# Nanobody substitutions against flagellar assembly factor FliW

The target is flagellar assembly factor FliW from Eubacteriales.

Target sequence: MVQVTTTRFGVLEAKEEDLIHFPLGMLAFEDLKEYLLLPVADNPVFYWLQAVQEPAVAFLLVDPFMVFPGYEVELNLLHNETLQADGPKQVVIYAVVTIPPSGVKDMTANLLGPVAVNLGAKKGLQLVLEGTRYTTRHSLFQPEKPQPAQAASRKEAGGCW

Starting nanobody, numbered sequentially along the chain: QVQLVESGGGLVQAGGSLRLSCGASGTISNILEMGWYRQASGKQRELVASIIFGVDTDYADSVKGRFTISRDNAKNTVYLQMNSLKPEDTAVYYCKAAGLRGRRYYEYWGQGTQVTVSS

Predicted starting complex, target first:
Amino acid sequence: MVQVTTTRFGVLEAKEEDLIHFPLGMLAFEDLKEYLLLPVADNPVFYWLQAVQEPAVAFLLVDPFMVFPGYEVELNLLHNETLQADGPKQVVIYAVVTIPPSGVKDMTANLLGPVAVNLGAKKGLQLVLEGTRYTTRHSLFQPEKPQPAQAASRKEAGGCW
Amino acid sequence: QVQLVESGGGLVQAGGSLRLSCGASGTISNILEMGWYRQASGKQRELVASIIFGVDTDYADSVKGRFTISRDNAKNTVYLQMNSLKPEDTAVYYCKAAGLRGRRYYEYWGQGTQVTVSS
């Protein structure tokens, strides 16, 4: 058992075999190579990717295929070598979520730079999907439709009047 | 249908403490954020404190160090511990819970509880 200190979750106990190695780290955090993947209670499409080496660093992840049905990711040979994957069935894809100051209603997913994990080999890699139309800021929520001709007098989604 | 119910408000002397509670009257799933807002007479409603995914807290500058938001592990109840209360904390305090159903964003609001801080 390994104890992982976190600012968000306190001290976690994890099996050493549950730690995920990121040989290249995460973008902007390349020196942090070891992570723990934690499901979010009550919200099964979300996960935390907690850095083992830095208690304050964790990435909020979402299952992008549950939220963005047309999302596509293809792994090349170099990706598979880094992930120690024989094929796509061994690899799970996550998207990094950003929550802006305006709150969860405006949170976005980075579909350009998804996180790939081989849960069997315990290897992770953040990709960059160059040559696609994906961006780093795809809204998780569809905007509420305007009200009909009397729309100015109605509530909007996400607001209290 | 979910309703949020606040409790714990009342009259307190400056420097005193109150603990607000907010519970749901039904089953809530997929809640991403819970929080407390307040509205003083003649002013706009403002964020006091929020907790996102049960772990990430945010506070208005005017309450940092005095107020603490927390969430019950059962995830149906949120608390606001208010210490070192000042007359300017006088307001109606509203509980909020926000989440998703599919890709749609939803908010639930309580009816509010009055907090009055006398000098």

All structures here are computed, and every effect on binding is a prediction drawn from them rather than a measurement.

## Step 1: E33R

The E33R variant is predicted to underperform the baseline, here the starting nanobody, by a wide margin. In CDR1, E33 rests against target V104, whereas the arginine variant cannot be placed on the target reliably. Arginine is longer and reverses the charge, and either change could be responsible. E33 stays.

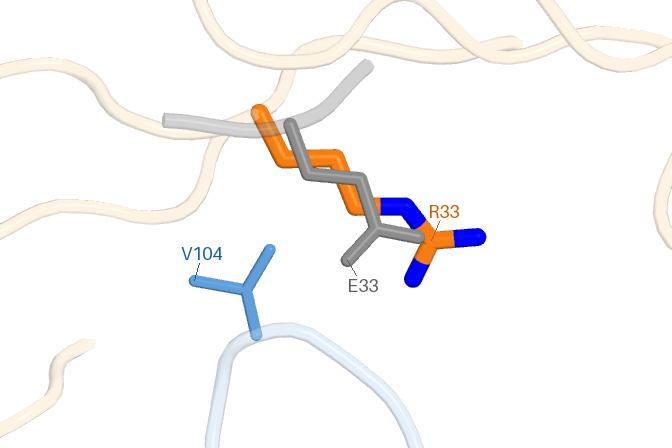
E33R beside target V104, with the old side chain in gray, the new one in orange and target residues in blue. Only one of the repeated predictions is pictured each time, with dashes for its possible hydrogen bonds; only those that persist from model to model count as bonds in the text.

## Step 2: F53M, D58N and G102R

Once F53M, D58N and G102R are made, the binder is expected to grip the target more tightly than the baseline does. In CDR2, F53 lies against target V40, F46, L60 and I99. M53 keeps F46 and L60, gives up V40 and I99, and reaches W48. Binder position 58 makes no lasting contact with either side chain, and R102 in CDR3 only grazes target Q142.

The binder also repositions, so that its L32 meets target M107 and its E33 forms a hydrogen bond to the target V104 backbone. A flexible methionine may fit this hydrophobic strand surface better than a rigid ring, although its effect is not isolated. All three substitutions enter the baseline.

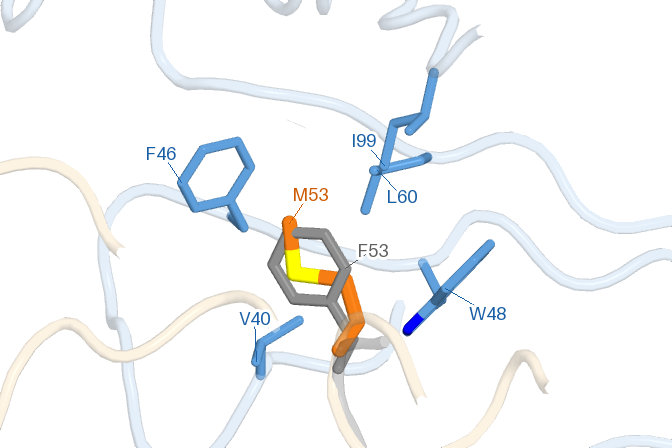
F53M with target V40, F46, W48, L60 and I99.

## Step 3: L32F and A98L

On this prediction, L32F with A98L would make binding much weaker. Baseline L32 sits among target N43, F46, V104 and M107, while A98 in CDR3 brushes target V104. The variant has no dependable binding geometry. Both substitutions add bulk near that valine, so crowding is plausible, but their effects cannot be separated. Neither is kept.

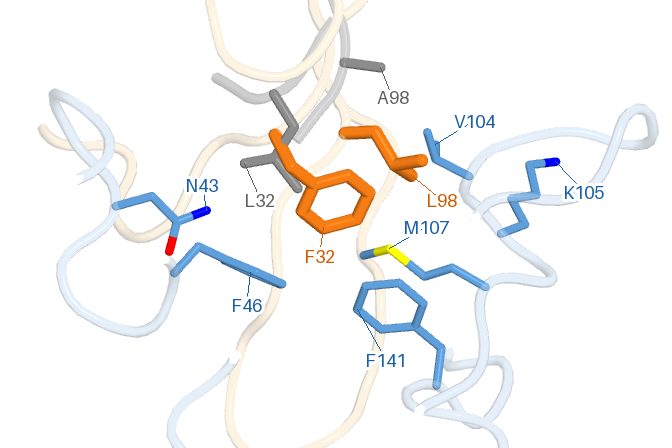
L32F and A98L with target N43, F46, V104, K105, M107 and F141.

## Step 4: N30V and M53Y

The variant with N30V and M53Y is predicted to bind less avidly than the baseline. In CDR1, V30 makes fuller contact with target D42 and N43 than N30 does. However, Y53 only skims target V40 and W48, where M53 lies firmly against F46, W48 and L60.

The binder moves, bringing its N58 against target P101 and drawing its L32 away from target N43, F46 and M107. The lost hydrophobic contact may outweigh the gains, though neither substitution is tested alone. The baseline is unchanged.

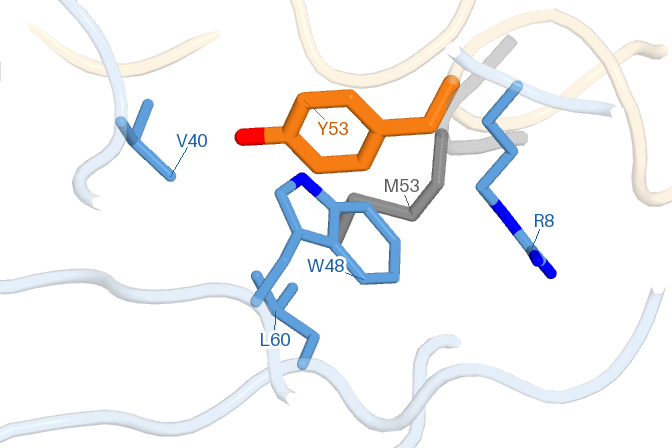
M53Y with target R8, V40, W48 and L60, the old binder superimposed on the new pose.

## Step 5: V55Q

The V55Q variant's modeled binding underperforms the baseline. V55 in CDR2 contacts target R8, F9 and W48, but glutamine retains only F9. Binder L32 also loses target M107. A longer, polar side chain appears to fit these aromatic neighbors less well than a compact valine, which is retained.

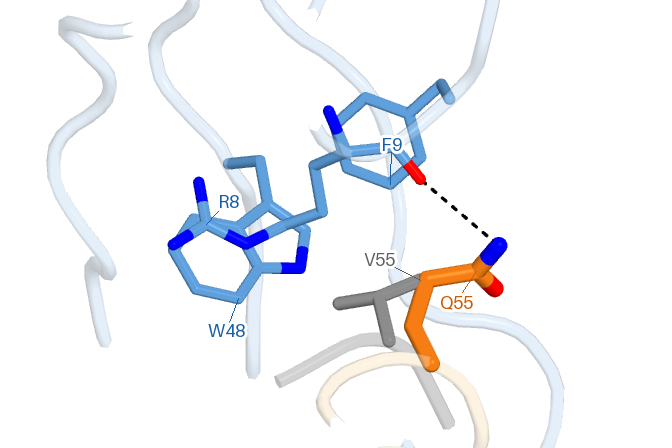
V55Q with target R8, F9 and W48.

## Step 6: E33W

With E33W, the binder is predicted to hold the target far more loosely than the baseline does. E33 both touches target V104 and accepts a hydrogen bond from its backbone, while the tryptophan variant finds no convincing placement. Tryptophan is neutral, so a positive charge is not needed to disrupt this site, and size may matter. The substitution is dropped.

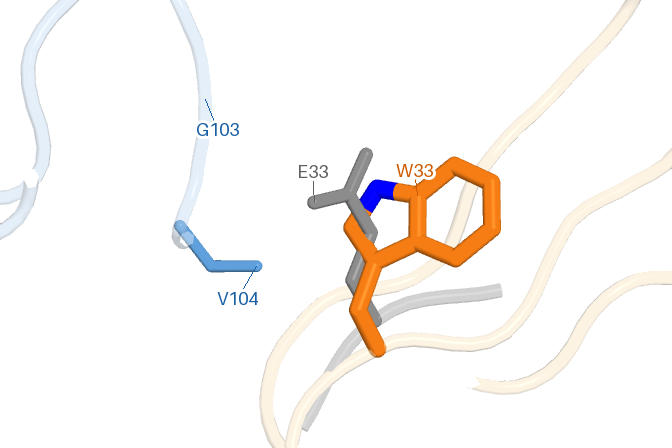
E33W with target G103 and V104.

## Step 7: L32M and E33R

The prediction is that L32M with E33R would make binding much weaker. In the baseline, both positions contact target V104, and L32 also meets target N43, F46 and M107. The variant's position on the target is uncertain. Because E33R alone has a similar effect in step 1, it may account for the loss, leaving the effect of L32M unknown. Neither is carried forward.

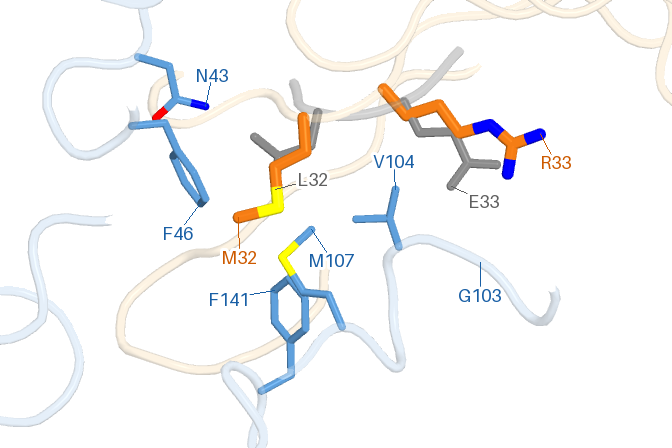
L32M and E33R with target N43, F46, G103, V104, M107 and F141.

## Step 8: E33Y

The E33Y variant is expected to bind far less avidly than the baseline. Tyrosine still lies against target V104, but the backbone hydrogen bond disappears, and binder L100 loses target F46. Arginine, tryptophan and tyrosine are all larger than glutamate and lack its carboxylate, which suggests limited room, a preference for an acidic group, or both. E33 again stays.

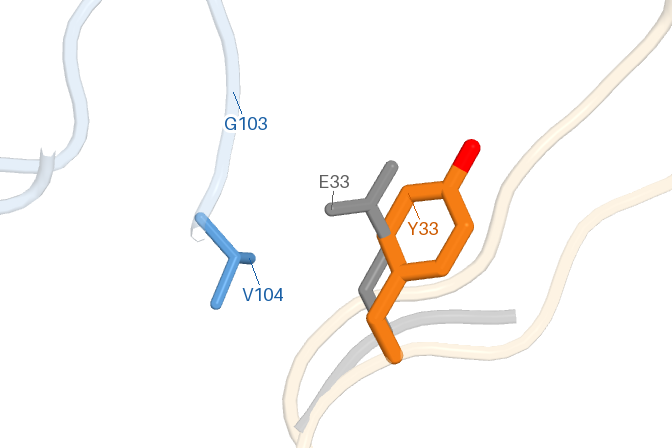
E33Y with target G103 and V104.

## Step 9: V55L

The V55L variant's predicted binding falls short of the baseline. Leucine preserves valine's contacts with target R8 and F9 but loses W48, and binder L32 separates from target M107. Glutamine causes these losses too, so hydrophobicity alone seems insufficient and valine's short, branched shape probably matters. V55 is kept.

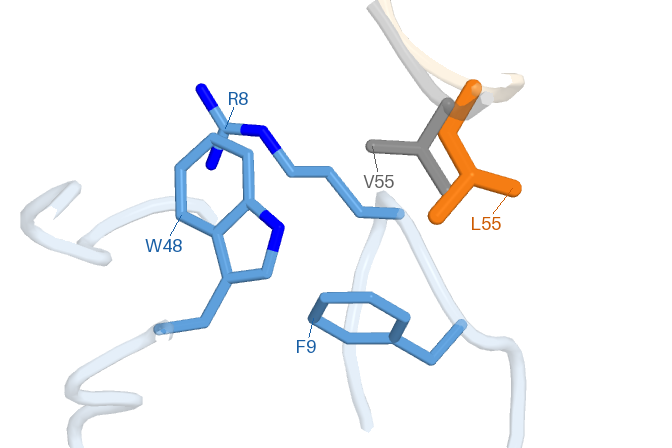
V55L with target R8, F9 and W48.

## Step 10: L100M

Once L100M is made, the binder is expected to grip the target more tightly than the baseline does. At this CDR3 position, leucine and methionine both contact target F46 and F141, so a change of partners does not explain the gain. Methionine's unbranched chain and polarizable sulfur may sit more favorably against the aromatic rings. L100M joins the baseline.

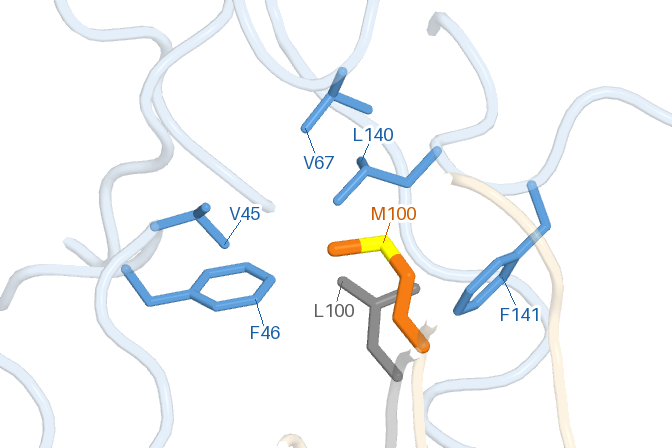
L100M with target V45, F46, V67, L140 and F141.

## Step 11: R102G and R103S

On this prediction, R102G with R103S would make binding stronger. In the baseline CDR3, R102 has no persistent partner, while R103 contacts target V67 and Q142 and donates a hydrogen bond to the V67 backbone. The restored G102 lightly touches target M66, V67 and F141, and S103 does the same with V67, L140, F141 and Q142.

The binder settles differently. Its N30 gains contact and a backbone hydrogen bond with target N43, and its I31 forms a main-chain hydrogen bond with target D42. Meanwhile, binder L32 loses target N43 and M107, and E33 loses its hydrogen bond to target V104. Removing two long, charged side chains may let CDR1 seat better, but the credit cannot be divided. Both substitutions are carried forward.

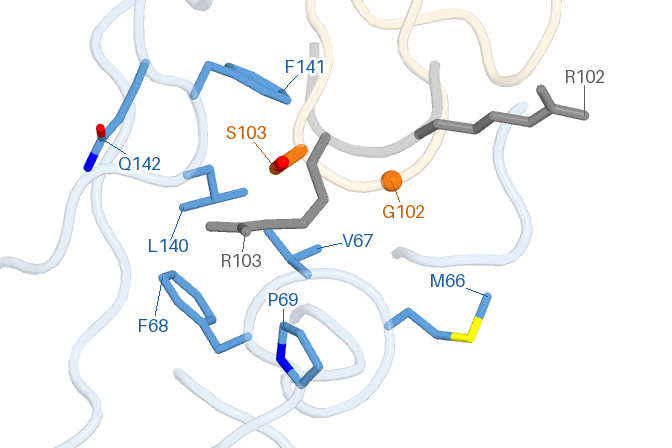
R102G and R103S with target M66, V67, L140, F141 and Q142.

## Step 12: S29P

The S29P variant is predicted to bind about as well as the baseline. Neither serine nor proline at this CDR1 position engages the target consistently. A change in orientation brings binder M53 against target M107, without an evident benefit. S29 is retained.

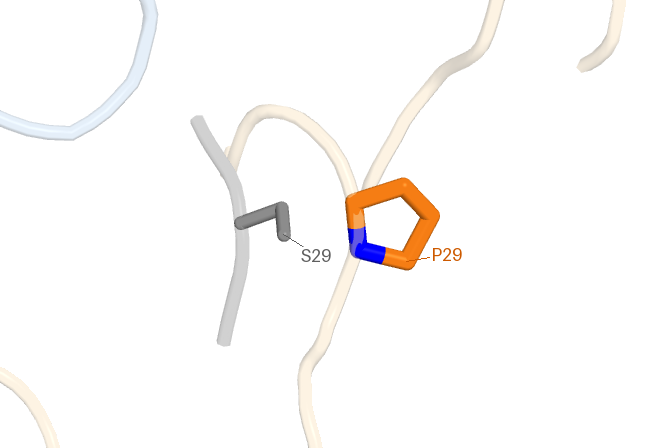
S29P, with no target residue close enough to be drawn.

## Step 13: S29P, N58D and E107D

With S29P, N58D and E107D, modeled binding parallels the baseline. None of these binder positions holds a contact before or after substitution, which probably explains the tolerance. Binder L32 loses target V104 at no apparent cost. The substitutions are not adopted.

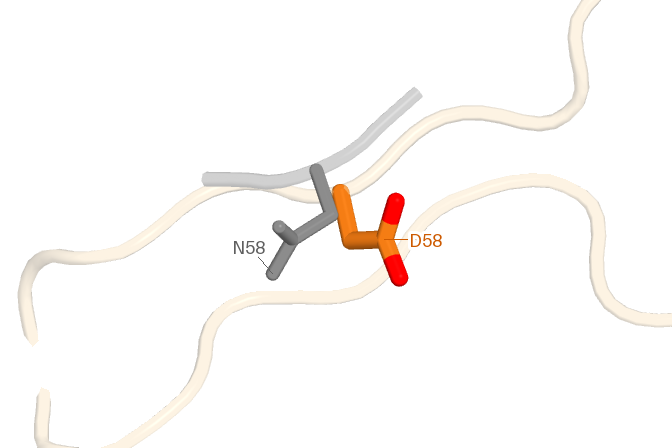
N58D, with no target residue close enough to be drawn.

## Step 14: G99V

After G99V, the binder is predicted to hold the target about as tightly as the baseline does. Neither residue at this CDR3 position makes a lasting contact, so the added hydrophobic surface appears unused. Binder N30 loses its close fit against target N43, with little overall effect. G99 stays.

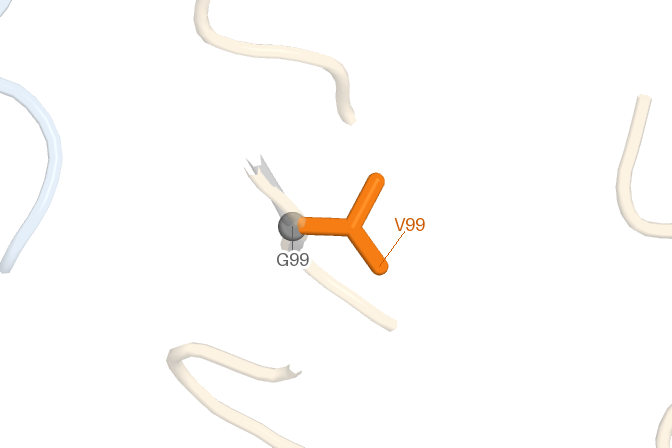
G99V, with no target residue close enough to be drawn.

## Step 15: I52V, R104F and Y105T

As computed, I52V, R104F and Y105T together would make binding much weaker. In CDR2, I52 rests on target V104, whereas the shorter valine only brushes target I99 and V104. In CDR3, F104 contacts target Q142 in place of arginine's slight contact with F141. T105 keeps tyrosine's partners, target K105 and F141, but offers them less surface.

The binder is displaced, its I31 losing both contact and hydrogen bond with target D42, and its M53 losing target V40. Shrinking positions 52 and 105 may loosen the fit, although no substitution is isolated. None is kept.

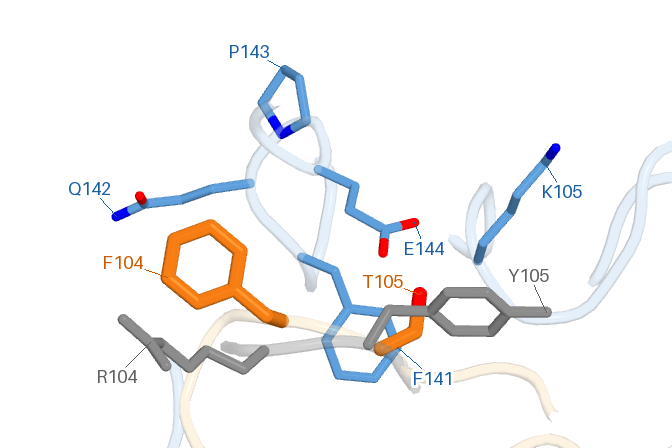
R104F and Y105T with target K105, F141, Q142, P143 and E144, the old binder superimposed on the new pose.

## Final design

The best design is the step 11 variant, which differs from the start by F53M, D58N, L100M and R103S. It is predicted to bind far better than the starting nanobody, and its interface is modeled with confidence.

Final sequence: QVQLVESGGGLVQAGGSLRLSCGASGTISNILEMGWYRQASGKQRELVASIIMGVDTNYADSVKGRFTISRDNAKNTVYLQMNSLKPEDTAVYYCKAAGMRGSRYYEYWGQGTQVTVSS

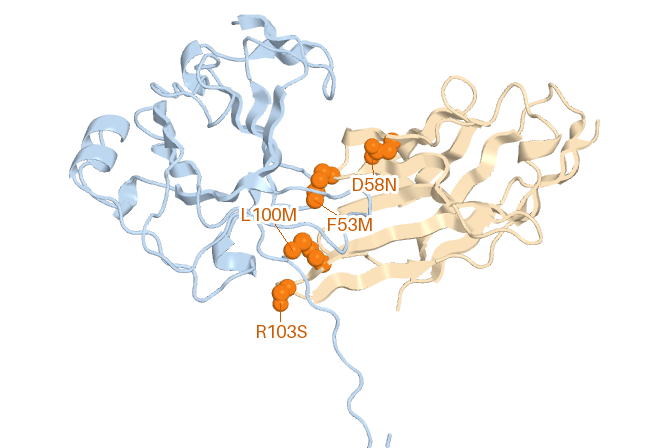
The whole final complex, with the target in pale blue, the binder in pale orange and side chains that differ from the start as orange spheres.

## What the predictions favor against FliW

The predictions favor hydrophobic side chains of closely matched shape. Binder L32 and M100 share target F46 and F141, while M53 covers target V40, F46, W48 and L60. Methionine is preferred to leucine at position 100, and its advantage at 53 is suggested only in combination. Compact V55 fits target R8, F9 and W48, I52 meets target V104, and Y105 lies against target K105 and F141.

Polar contacts complete the modeled interface. The backbones of binder N30 and I31 form hydrogen bonds with the target's D42–N43 loop, binder D56 forms a salt bridge with target R8, and framework R71 forms another with target D42. Small residues at binder positions 102 and 103 are favored over a pair of arginines, while positions 29, 58, 99 and 107 tolerate the changes tried.

The clearest predicted penalties come from replacing binder E33 with larger residues, followed by lengthening V55. Added bulk at 32 and 98, tyrosine at 53, and smaller residues at 52 and 105 also warrant caution, though each is seen only alongside other substitutions.